# Fitting a minibinder to a bacterial thioredoxin

An exposed patch of hydrophobic side chains offers a binder something to bury, but polar neighbours covered along with it need partners to replace the water they lose. This site on thioredoxin from Salipaludibacillus keqinensis posed that problem, with leucines and phenylalanines lying among amides and charged groups. All structures and binding effects described here are model predictions, not experimental findings.

Target sequence: MKLSNGKCRAFLASFISNVVNHKRNCTPLNQFLQCLNLQVIKIAQRKGIKIMVAPNFSLKVMDSHEERSLEDFQGQALLITFWVSWCPDCQRDLTNKQKLYQSMQTNDLEMLMIHVPGRESNEEAGKKYYDENEFTFPVVVDEDTKMYDKYQCMSVPTTFLLNKEHEIVGRFNDKASFQQMVAEIGNVLSQ

Starting binder, 63 residues: SEFLDLTDEEFRKIRAIVDRYARIEAERRAREYPELGDYDRHYEQVRREYIEILREFGIKWRP

Predicted starting complex, target first:
């Protein structure tokens, strides 16, 4: 049985209640539980845990009636980027992502760019920018900001790295270096 | 149930915590309940109790 967030939170809540109700520092059992809990927190921090399963989606391919969903990429690590056409940080990021896309020689990693029309002033701006730059990476179009919001994006560009189980193992904003992102991709693929 | 994947160093720290607090409690039980056993008997009892608690935290004991 996997230790889930719900079971972990219920146990911790019971532990805190016991400490409050039994005078904080008196018994070896309470001291043991406190020390143990601190070590478990350190282990979770070392692993970078939050184990967050990526939200599912089914979105239309840009300029197409075809749809792509998260399930289409089962068995593959996935690099997802939310972007808009007007943002200078997105423009720099997409240029780097195009270079990465063209250099990829493995089917173990796929790239999917999610255009966010709800953050555009013009519904056609994303397609126009894509065509003008002759990009070749695959793009799907969000429903307004629906998936942008579900992924809890705070800005553009935001990039998520998913492992082969489609758990989110990396999150990168405009401040993350491209070299840092490539290094994390390497870690995922070397499992 | 699923267990956390601990490094050898992380497990050694967990083992030291179990030992430390089991010794303290066993000393108290040996003083207050000598009819139930000596220090060694109390220590083994407490150690088993604390090891079982580790399972609730997702930690598998390594013999």

The binder's first helix initially ran along the target's Pro28, Phe32, Leu36 and Ile43, while its second covered the target's Phe11, Leu29, Phe32 and Leu33. Each design was made from the best one so far, called the parent, and its replacements were kept only if it became the new parent. Replaced residues always belong to the binder, and their contact partners to the target.

## 1. Positions 4, 50 and 57

With isoleucine in place of Leu4, tryptophan in place of Tyr50 and lysine in place of Phe57, the binder was predicted to hold the target more tightly, and became the parent.

The binder shifted on the target. Leu4 had only grazed Val40, whereas Ile4 lay against Cys8 and Leu12. The larger ring at position 50 kept Phe32 and exchanged Leu29 for Leu33. Lys57 met Phe15, giving up the phenylalanine's contacts with Phe11, Leu33, Leu36, Asn37 and Val40. With so much moving, no single replacement could be credited.

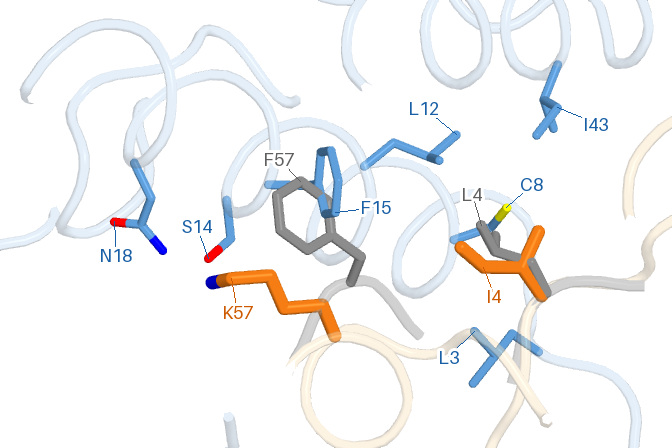
Lysine for Phe57 and isoleucine for Leu4 near the target's Cys8, Leu12 and Phe15, with the old binder overlaid on the new pose (old side chains gray, new orange, target residues blue). Throughout, dashed lines are the polar contacts of just the one model drawn; a bond that most other predictions lack is treated as absent in the text.

## 2. Positions 14, 21 and 57

If leucine stood in place of Ile14 and phenylalanine in place of both Tyr21 and Lys57, the binder was expected to bind far worse.

No reliable placement emerged. In the parent, Tyr21 had covered Pro28, Leu29 and Phe32, Lys57 had touched Phe15, and Ile14 had made only light contacts. Phe57 had been tolerated in the starting binder, so its effect may depend on the surrounding residues.

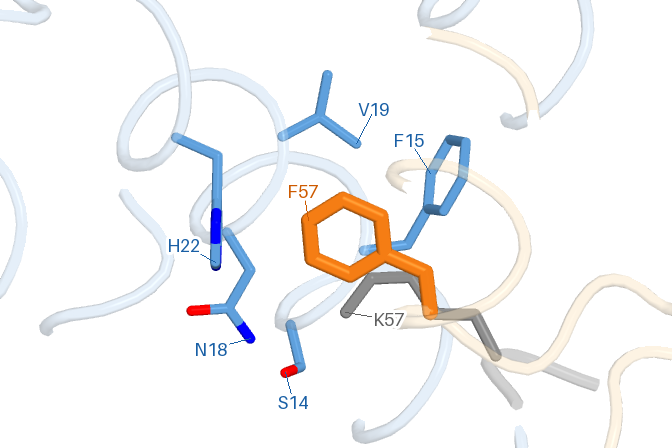
Phenylalanine for Lys57 near the target's Phe15 and Asn18.

## 3. Positions 39 and 54

Introduced together, phenylalanine in place of Tyr39 and valine in place of Leu54 were a large predicted improvement, and this design became the parent.

The binder moved again. Leu54 had rested on Phe15, but Val54 sat against Leu36. The binder's Ile14 also gained Leu36, and its Tyr21 gained Gln31 and Cys35, while contacts near its N-terminus were lost. The shorter valine may have let the helices settle around the target's Leu36. Position 39 had no lasting contact before or after, though an indirect contribution remained possible.

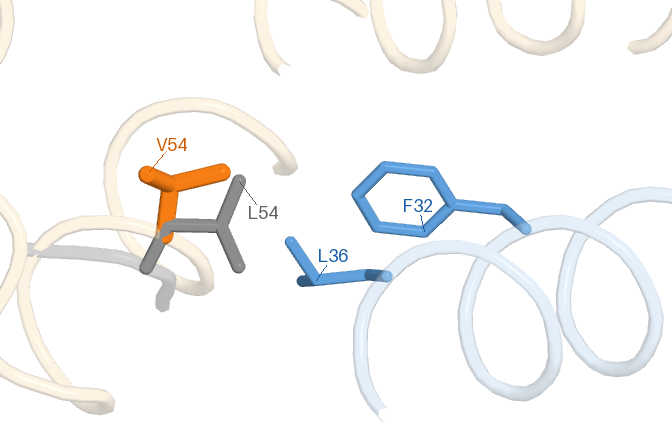
Valine for Leu54 beside the target's Phe32 and Leu36, with the old binder overlaid on the new pose.

## 4. Positions 5, 21 and 52

With tyrosine in place of Asp5, glutamate in place of Tyr21 and glutamine in place of Glu52, the modelled hold was much looser than the parent's.

The binder's position became uncertain. Asp5 had hydrogen-bonded to Arg46 through the backbone, and Glu52 had only brushed Lys175. Tyr21 had covered Gln31, Phe32 and Cys35, so putting a short, charged side chain on that largely nonpolar surface was a plausible cost.

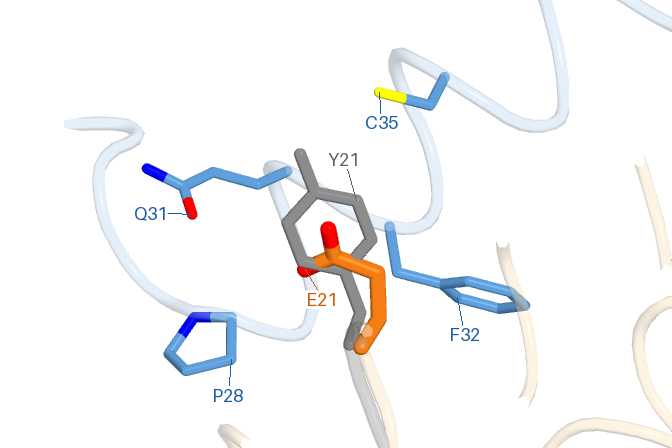
Glutamate for Tyr21, overlaid on the parent's pose near the target's Gln31, Phe32 and Cys35.

## 5. Positions 21, 52 and 56

Given arginine in place of Tyr21, aspartate in place of Glu52 and methionine in place of Glu56, the binder was predicted to bind better, and became the parent.

Arg21 gave up Cys35 but kept Phe32 and formed a hydrogen bond to Gln31. Arginine can lie along a ring while donating hydrogen bonds, which may suit this border. Met56 settled against Lys175 and Ala176, which the glutamate had merely skimmed, and Asp52 had no lasting contact. Either Arg21 or Met56 could explain the gain.

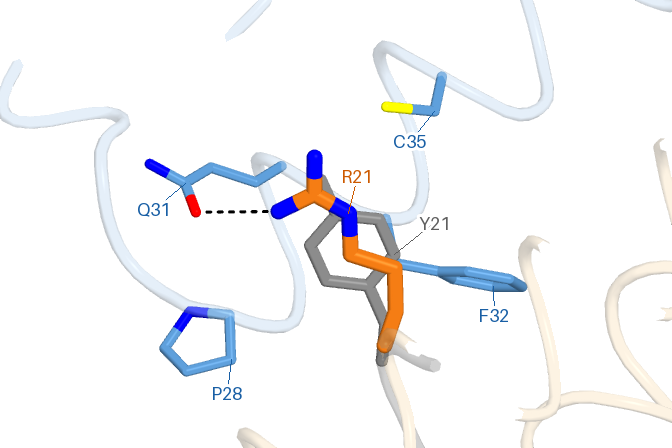
Arginine for Tyr21 beside the target's Gln31 and Phe32.

## 6. Positions 29 and 57

Alanine in place of Arg29, combined with phenylalanine in place of Lys57, was a major setback for predicted binding.

The complex could not be modelled with confidence. In this parent, Lys57 lay along Leu36 and Val40, hydrogen-bonded to Asn37 and formed a salt bridge with Glu184. Phenylalanine could supply the nonpolar surface but neither polar interaction. Shortening Arg29 also removed a side chain that had touched Met1.

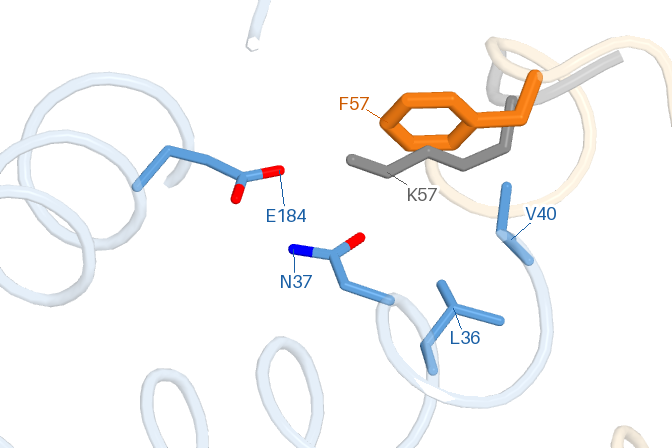
Phenylalanine for Lys57, overlaid on the parent's pose near the target's Leu36, Asn37, Val40 and Glu184.

## 7. Positions 14, 21 and 28

After leucine was put in place of both Ile14 and Arg28, and phenylalanine in place of Arg21, the predicted grip was far weaker.

No trustworthy pose remained. Ile14 had contacted Leu36, while Arg28 had scarcely reached Met1 and Pro28. Phenylalanine could not reproduce Arg21's hydrogen bond to Gln31, but it arrived with Leu14, as in design 2, so their effects were inseparable.

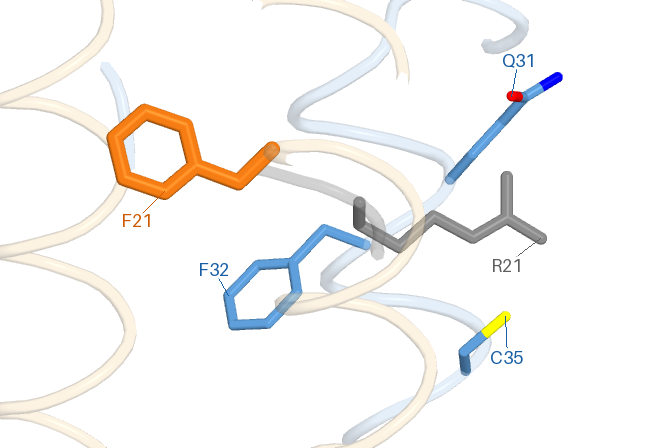
Phenylalanine for Arg21, overlaid on the parent's pose near the target's Gln31 and Phe32.

## 8. Positions 10 and 53

With serine in place of Glu10 and tyrosine in place of Ile53, the binder was expected to bind much worse.

Its placement was unreliable. Glu10 had rested against Ile43 and Arg46 and formed a salt bridge with the arginine, for which serine lacks both reach and charge. Tyrosine also added bulk where Ile53 had fitted against Phe32 and Gln180.

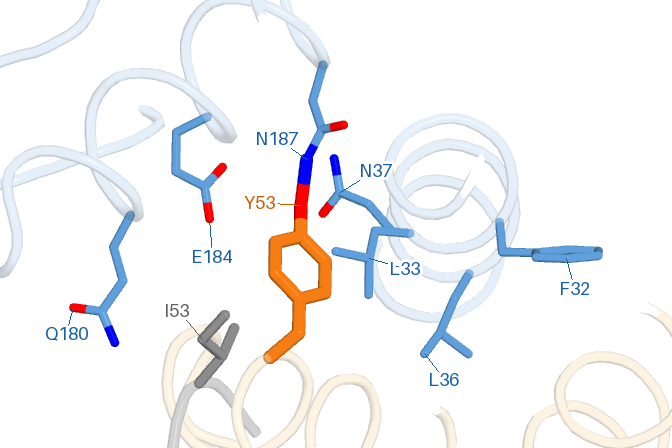
Tyrosine for Ile53 near the target's Phe32, Leu33 and Gln180.

## 9. Positions 32 and 57

Introduced into the parent, aspartate in place of Glu32 and arginine in place of Lys57 were a large setback for computed binding.

The contacts did not explain this. Arg57 kept the lysine's interactions with Leu36, Asn37, Val40 and Glu184, and the binder's position 32 had no steady partner in either form. Aspartate generally favors helices less than glutamate does, so an effect on the binder's own fold was conceivable.

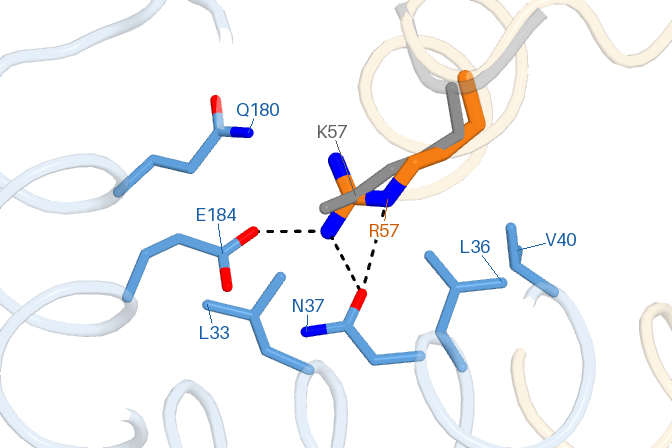
Arginine for Lys57 beside the target's Leu36, Asn37, Val40 and Glu184.

## 10. Positions 28, 33 and 53

With valine in place of Arg28, phenylalanine in place of Tyr33 and leucine in place of Ile53, the binder was predicted to hold on far more loosely.

The pose became doubtful. Arg28 had been peripheral, but Tyr33 had covered Met1 and Leu3, and Ile53 had met Phe32 and Gln180. Losing a hydroxyl or moving a branch point can disturb a close fit, although the cause here was unresolved.

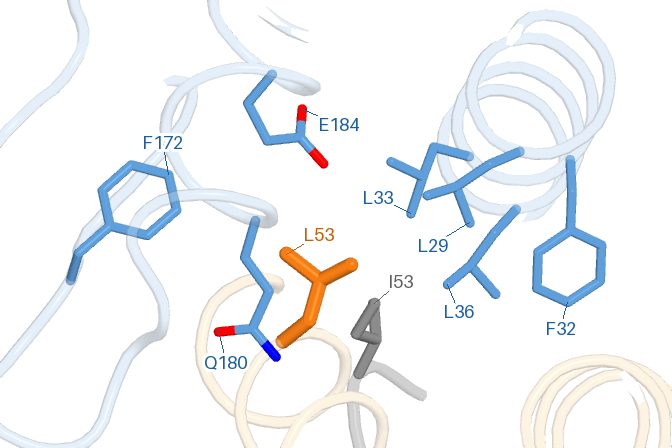
Leucine for Ile53 near the target's Phe32, Leu33 and Gln180.

## 11. Positions 10 and 29

If histidine stood in place of Glu10 and phenylalanine in place of Arg29, the binder was expected to bind far worse.

No dependable arrangement was found. Histidine carries no negative charge to pair with Arg46, which was a likely cost. The rigid ring at position 29 may also have fitted Met1 less well than the flexible arginine had.

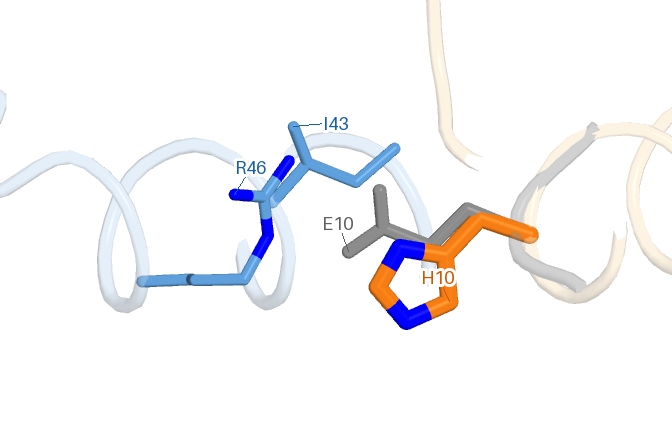
Histidine for Glu10, overlaid on the parent's pose near the target's Ile43 and Arg46.

## 12. Positions 10, 25 and 45

Phenylalanine in place of both Glu10 and Glu25, together with lysine in place of Gln45, set predicted binding back sharply.

The binder had no well-defined position. Glu25 had lain against Pro28, and Gln45 had just reached Met1 and Lys2. A ring at position 10 might cover Ile43, but could not preserve the salt bridge with Arg46.

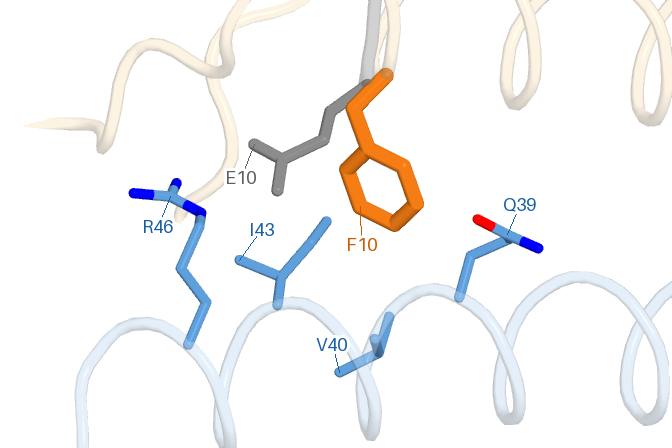
Phenylalanine for Glu10, overlaid on the parent's pose near the target's Ile43 and Arg46.

## 13. Positions 32 and 53

With aspartate in place of Glu32 and tyrosine in place of Ile53, the modelled hold was much looser.

Tyr53 kept Phe32 and Gln180 and added Leu29, Leu33 and Ala183. Elsewhere, the binder's Asp5 and Glu10 gained interactions with Lys47, but Asp5 lost its backbone bond to Arg46, Ile24 left Pro28, and Glu35 lost its salt bridge with Lys7. The larger ring may have strained the overall fit, although Asp32, still without a partner, was shared with design 9.

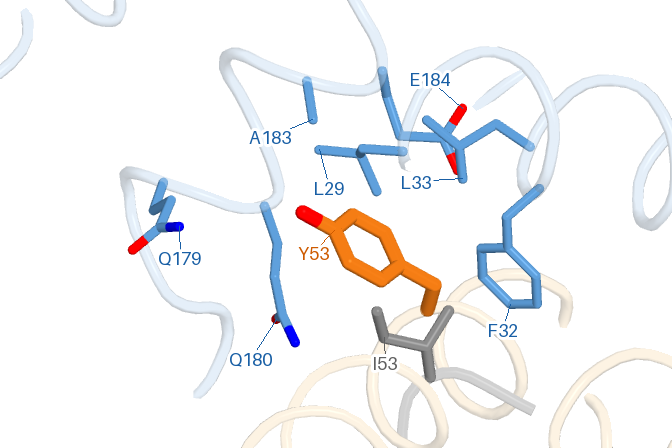
Tyrosine for Ile53 among the target's Leu29, Phe32, Leu33, Gln180 and Ala183.

## 14. Positions 13 and 57

Given glutamate in place of Lys13 and phenylalanine in place of Lys57, the binder was predicted to bind far worse.

Its pose could not be trusted. Lys13 had hardly touched Gln39, so the loss of Lys57's bonds to Asn37 and Glu184 was the more direct explanation. That agreed with design 6, although neither tested phenylalanine alone.

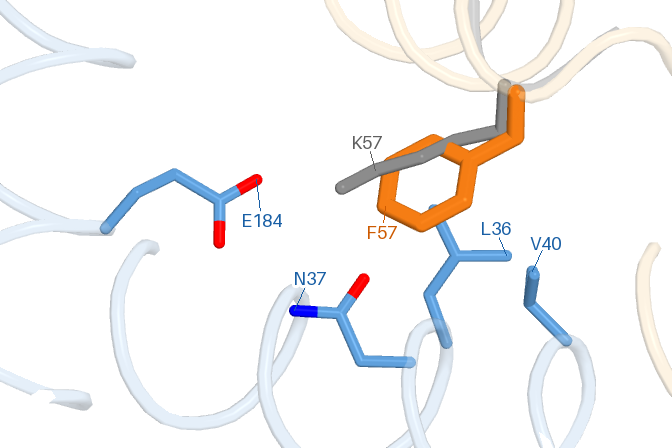
Phenylalanine for Lys57, overlaid on the parent's pose near the target's Asn37 and Glu184.

## 15. Positions 32 and 56

Introduced together, arginine in place of Glu32 and lysine in place of Met56 were a large predicted setback.

Lys56 lost the methionine's contacts with Lys175 and Ala176, perhaps through repulsion between the lysines. Arg32 found no steady partner. The binder's Ile17 gained Gln39, but its Tyr33 left Met1 and Leu3, and its Glu35 parted from Lys7.

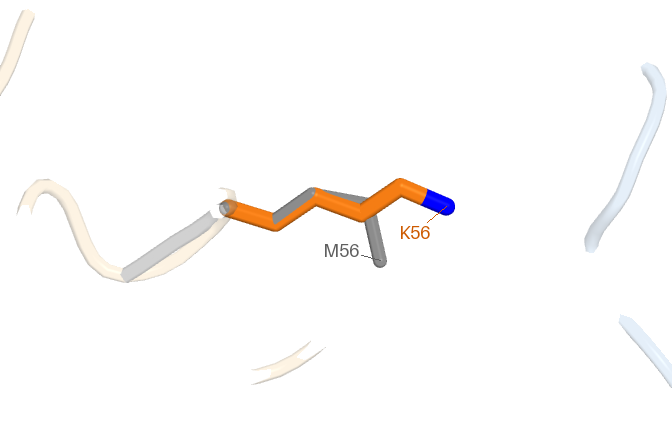
Lysine for Met56, with the old binder overlaid on the new pose and no target residue close enough to draw.

## 16. Positions 35 and 50

After lysine was put in place of Glu35 and aspartate in place of Trp50, the computed grip was far weaker.

No convincing complex formed, and both replacements offered explanations. Glu35 had paired with Lys7, which a lysine would tend to repel. Trp50 had spread over Pro28, Leu29 and Phe32, a nonpolar surface poorly matched by a small carboxylate.

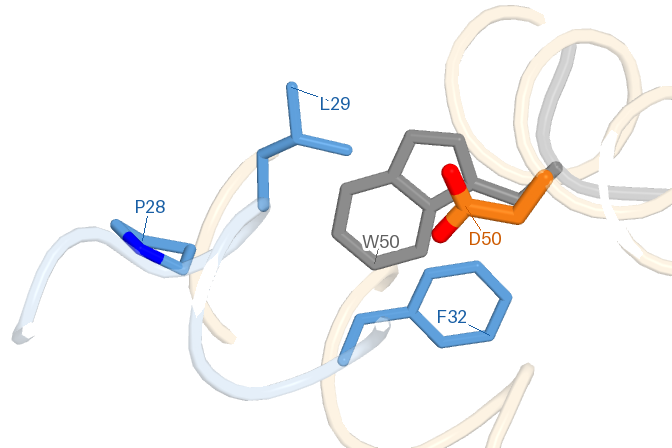
Aspartate for Trp50, overlaid on the parent's pose near the target's Pro28, Leu29 and Phe32.

## 17. Positions 17, 25 and 36

With tryptophan in place of Ile17, glycine in place of Glu25 and asparagine in place of the binder's Leu36, binding was expected to be much worse.

The placement was uncertain. Tryptophan may have crowded Phe32 and Cys35, where Ile17 had fitted. Glycine removed the side chain that met Pro28 and can destabilize a helix. The replaced leucine had only skimmed Lys2 and Leu3.

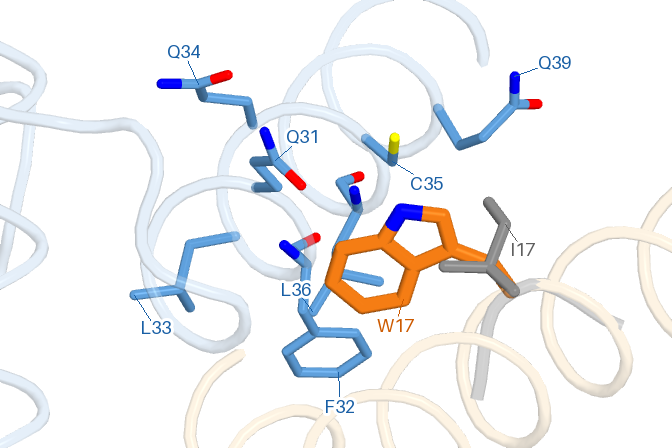
Tryptophan for Ile17, overlaid on the parent's pose near the target's Phe32 and Cys35.

## 18. Positions 10, 33 and 53

Methionine in place of Glu10, tryptophan in place of Tyr33 and leucine in place of Ile53 were a major setback for modelled binding.

The pose was again unreliable. Methionine offered length but no charge for Arg46, while the other replacements reshaped side chains that had met Met1 and Leu3, and Phe32 and Gln180, respectively. Their separate costs were unknown.

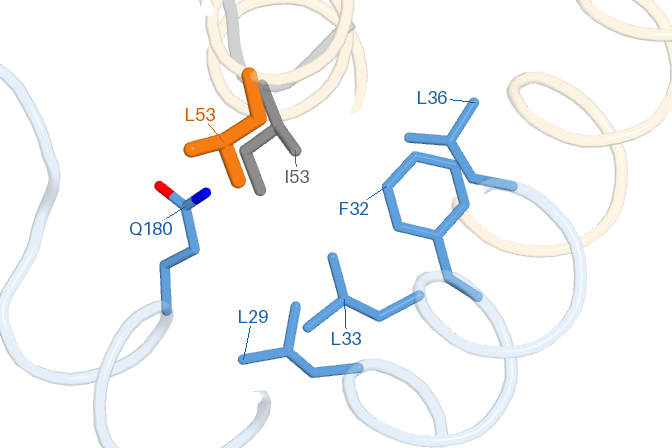
Leucine for Ile53, overlaid on the parent's pose near the target's Phe32 and Gln180.

## What this target wants

Design 5 was the best overall, with a confidently modelled interface and far better predicted binding than the start. It carried the replacements from designs 1, 3 and 5.

Final binder: SEFIDLTDEEFRKIRAIVDRRARIEAERRAREYPELGDFDRHYEQVRREWIDIVRMKGIKWRP

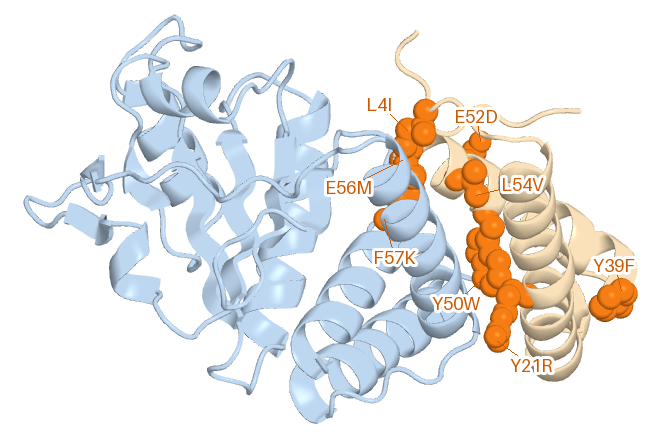
The final complex, with the target pale blue, the binder pale orange and side chains that differ from the start as orange spheres.

The predictions favored a hydrophobic centre around the target's Phe32 and Leu36. The binder supplied it with compact, branched side chains (Ile14, Ile17, Val18, Ile53 and Val54) and the broad ring of Trp50, which also covered the target's Pro28 and Leu29.

Around that centre, they favored long side chains combining nonpolar contact with a matched polar tip: the binder's Glu10 for the target's Ile43 and Arg46, Arg21 for Phe32 and Gln31, and Lys57 for Leu36, Val40, Asn37 and Glu184. Farther out, the binder's uncharged Met56 met the target's Lys175 and Ala176, Glu35 paired with Lys7, and Tyr33 covered Met1 and Leu3.

The predictions disfavored designs that removed the charge at binder position 10, returned phenylalanine to 57, put large rings at 17 or 53, placed carboxylates at 21 or 50, or set lysine at 35 or 56. Changes to the binder's Glu32 also accompanied large losses, despite its lack of steady contacts. Because every design combined replacements, these preferences remain inferences about individual positions.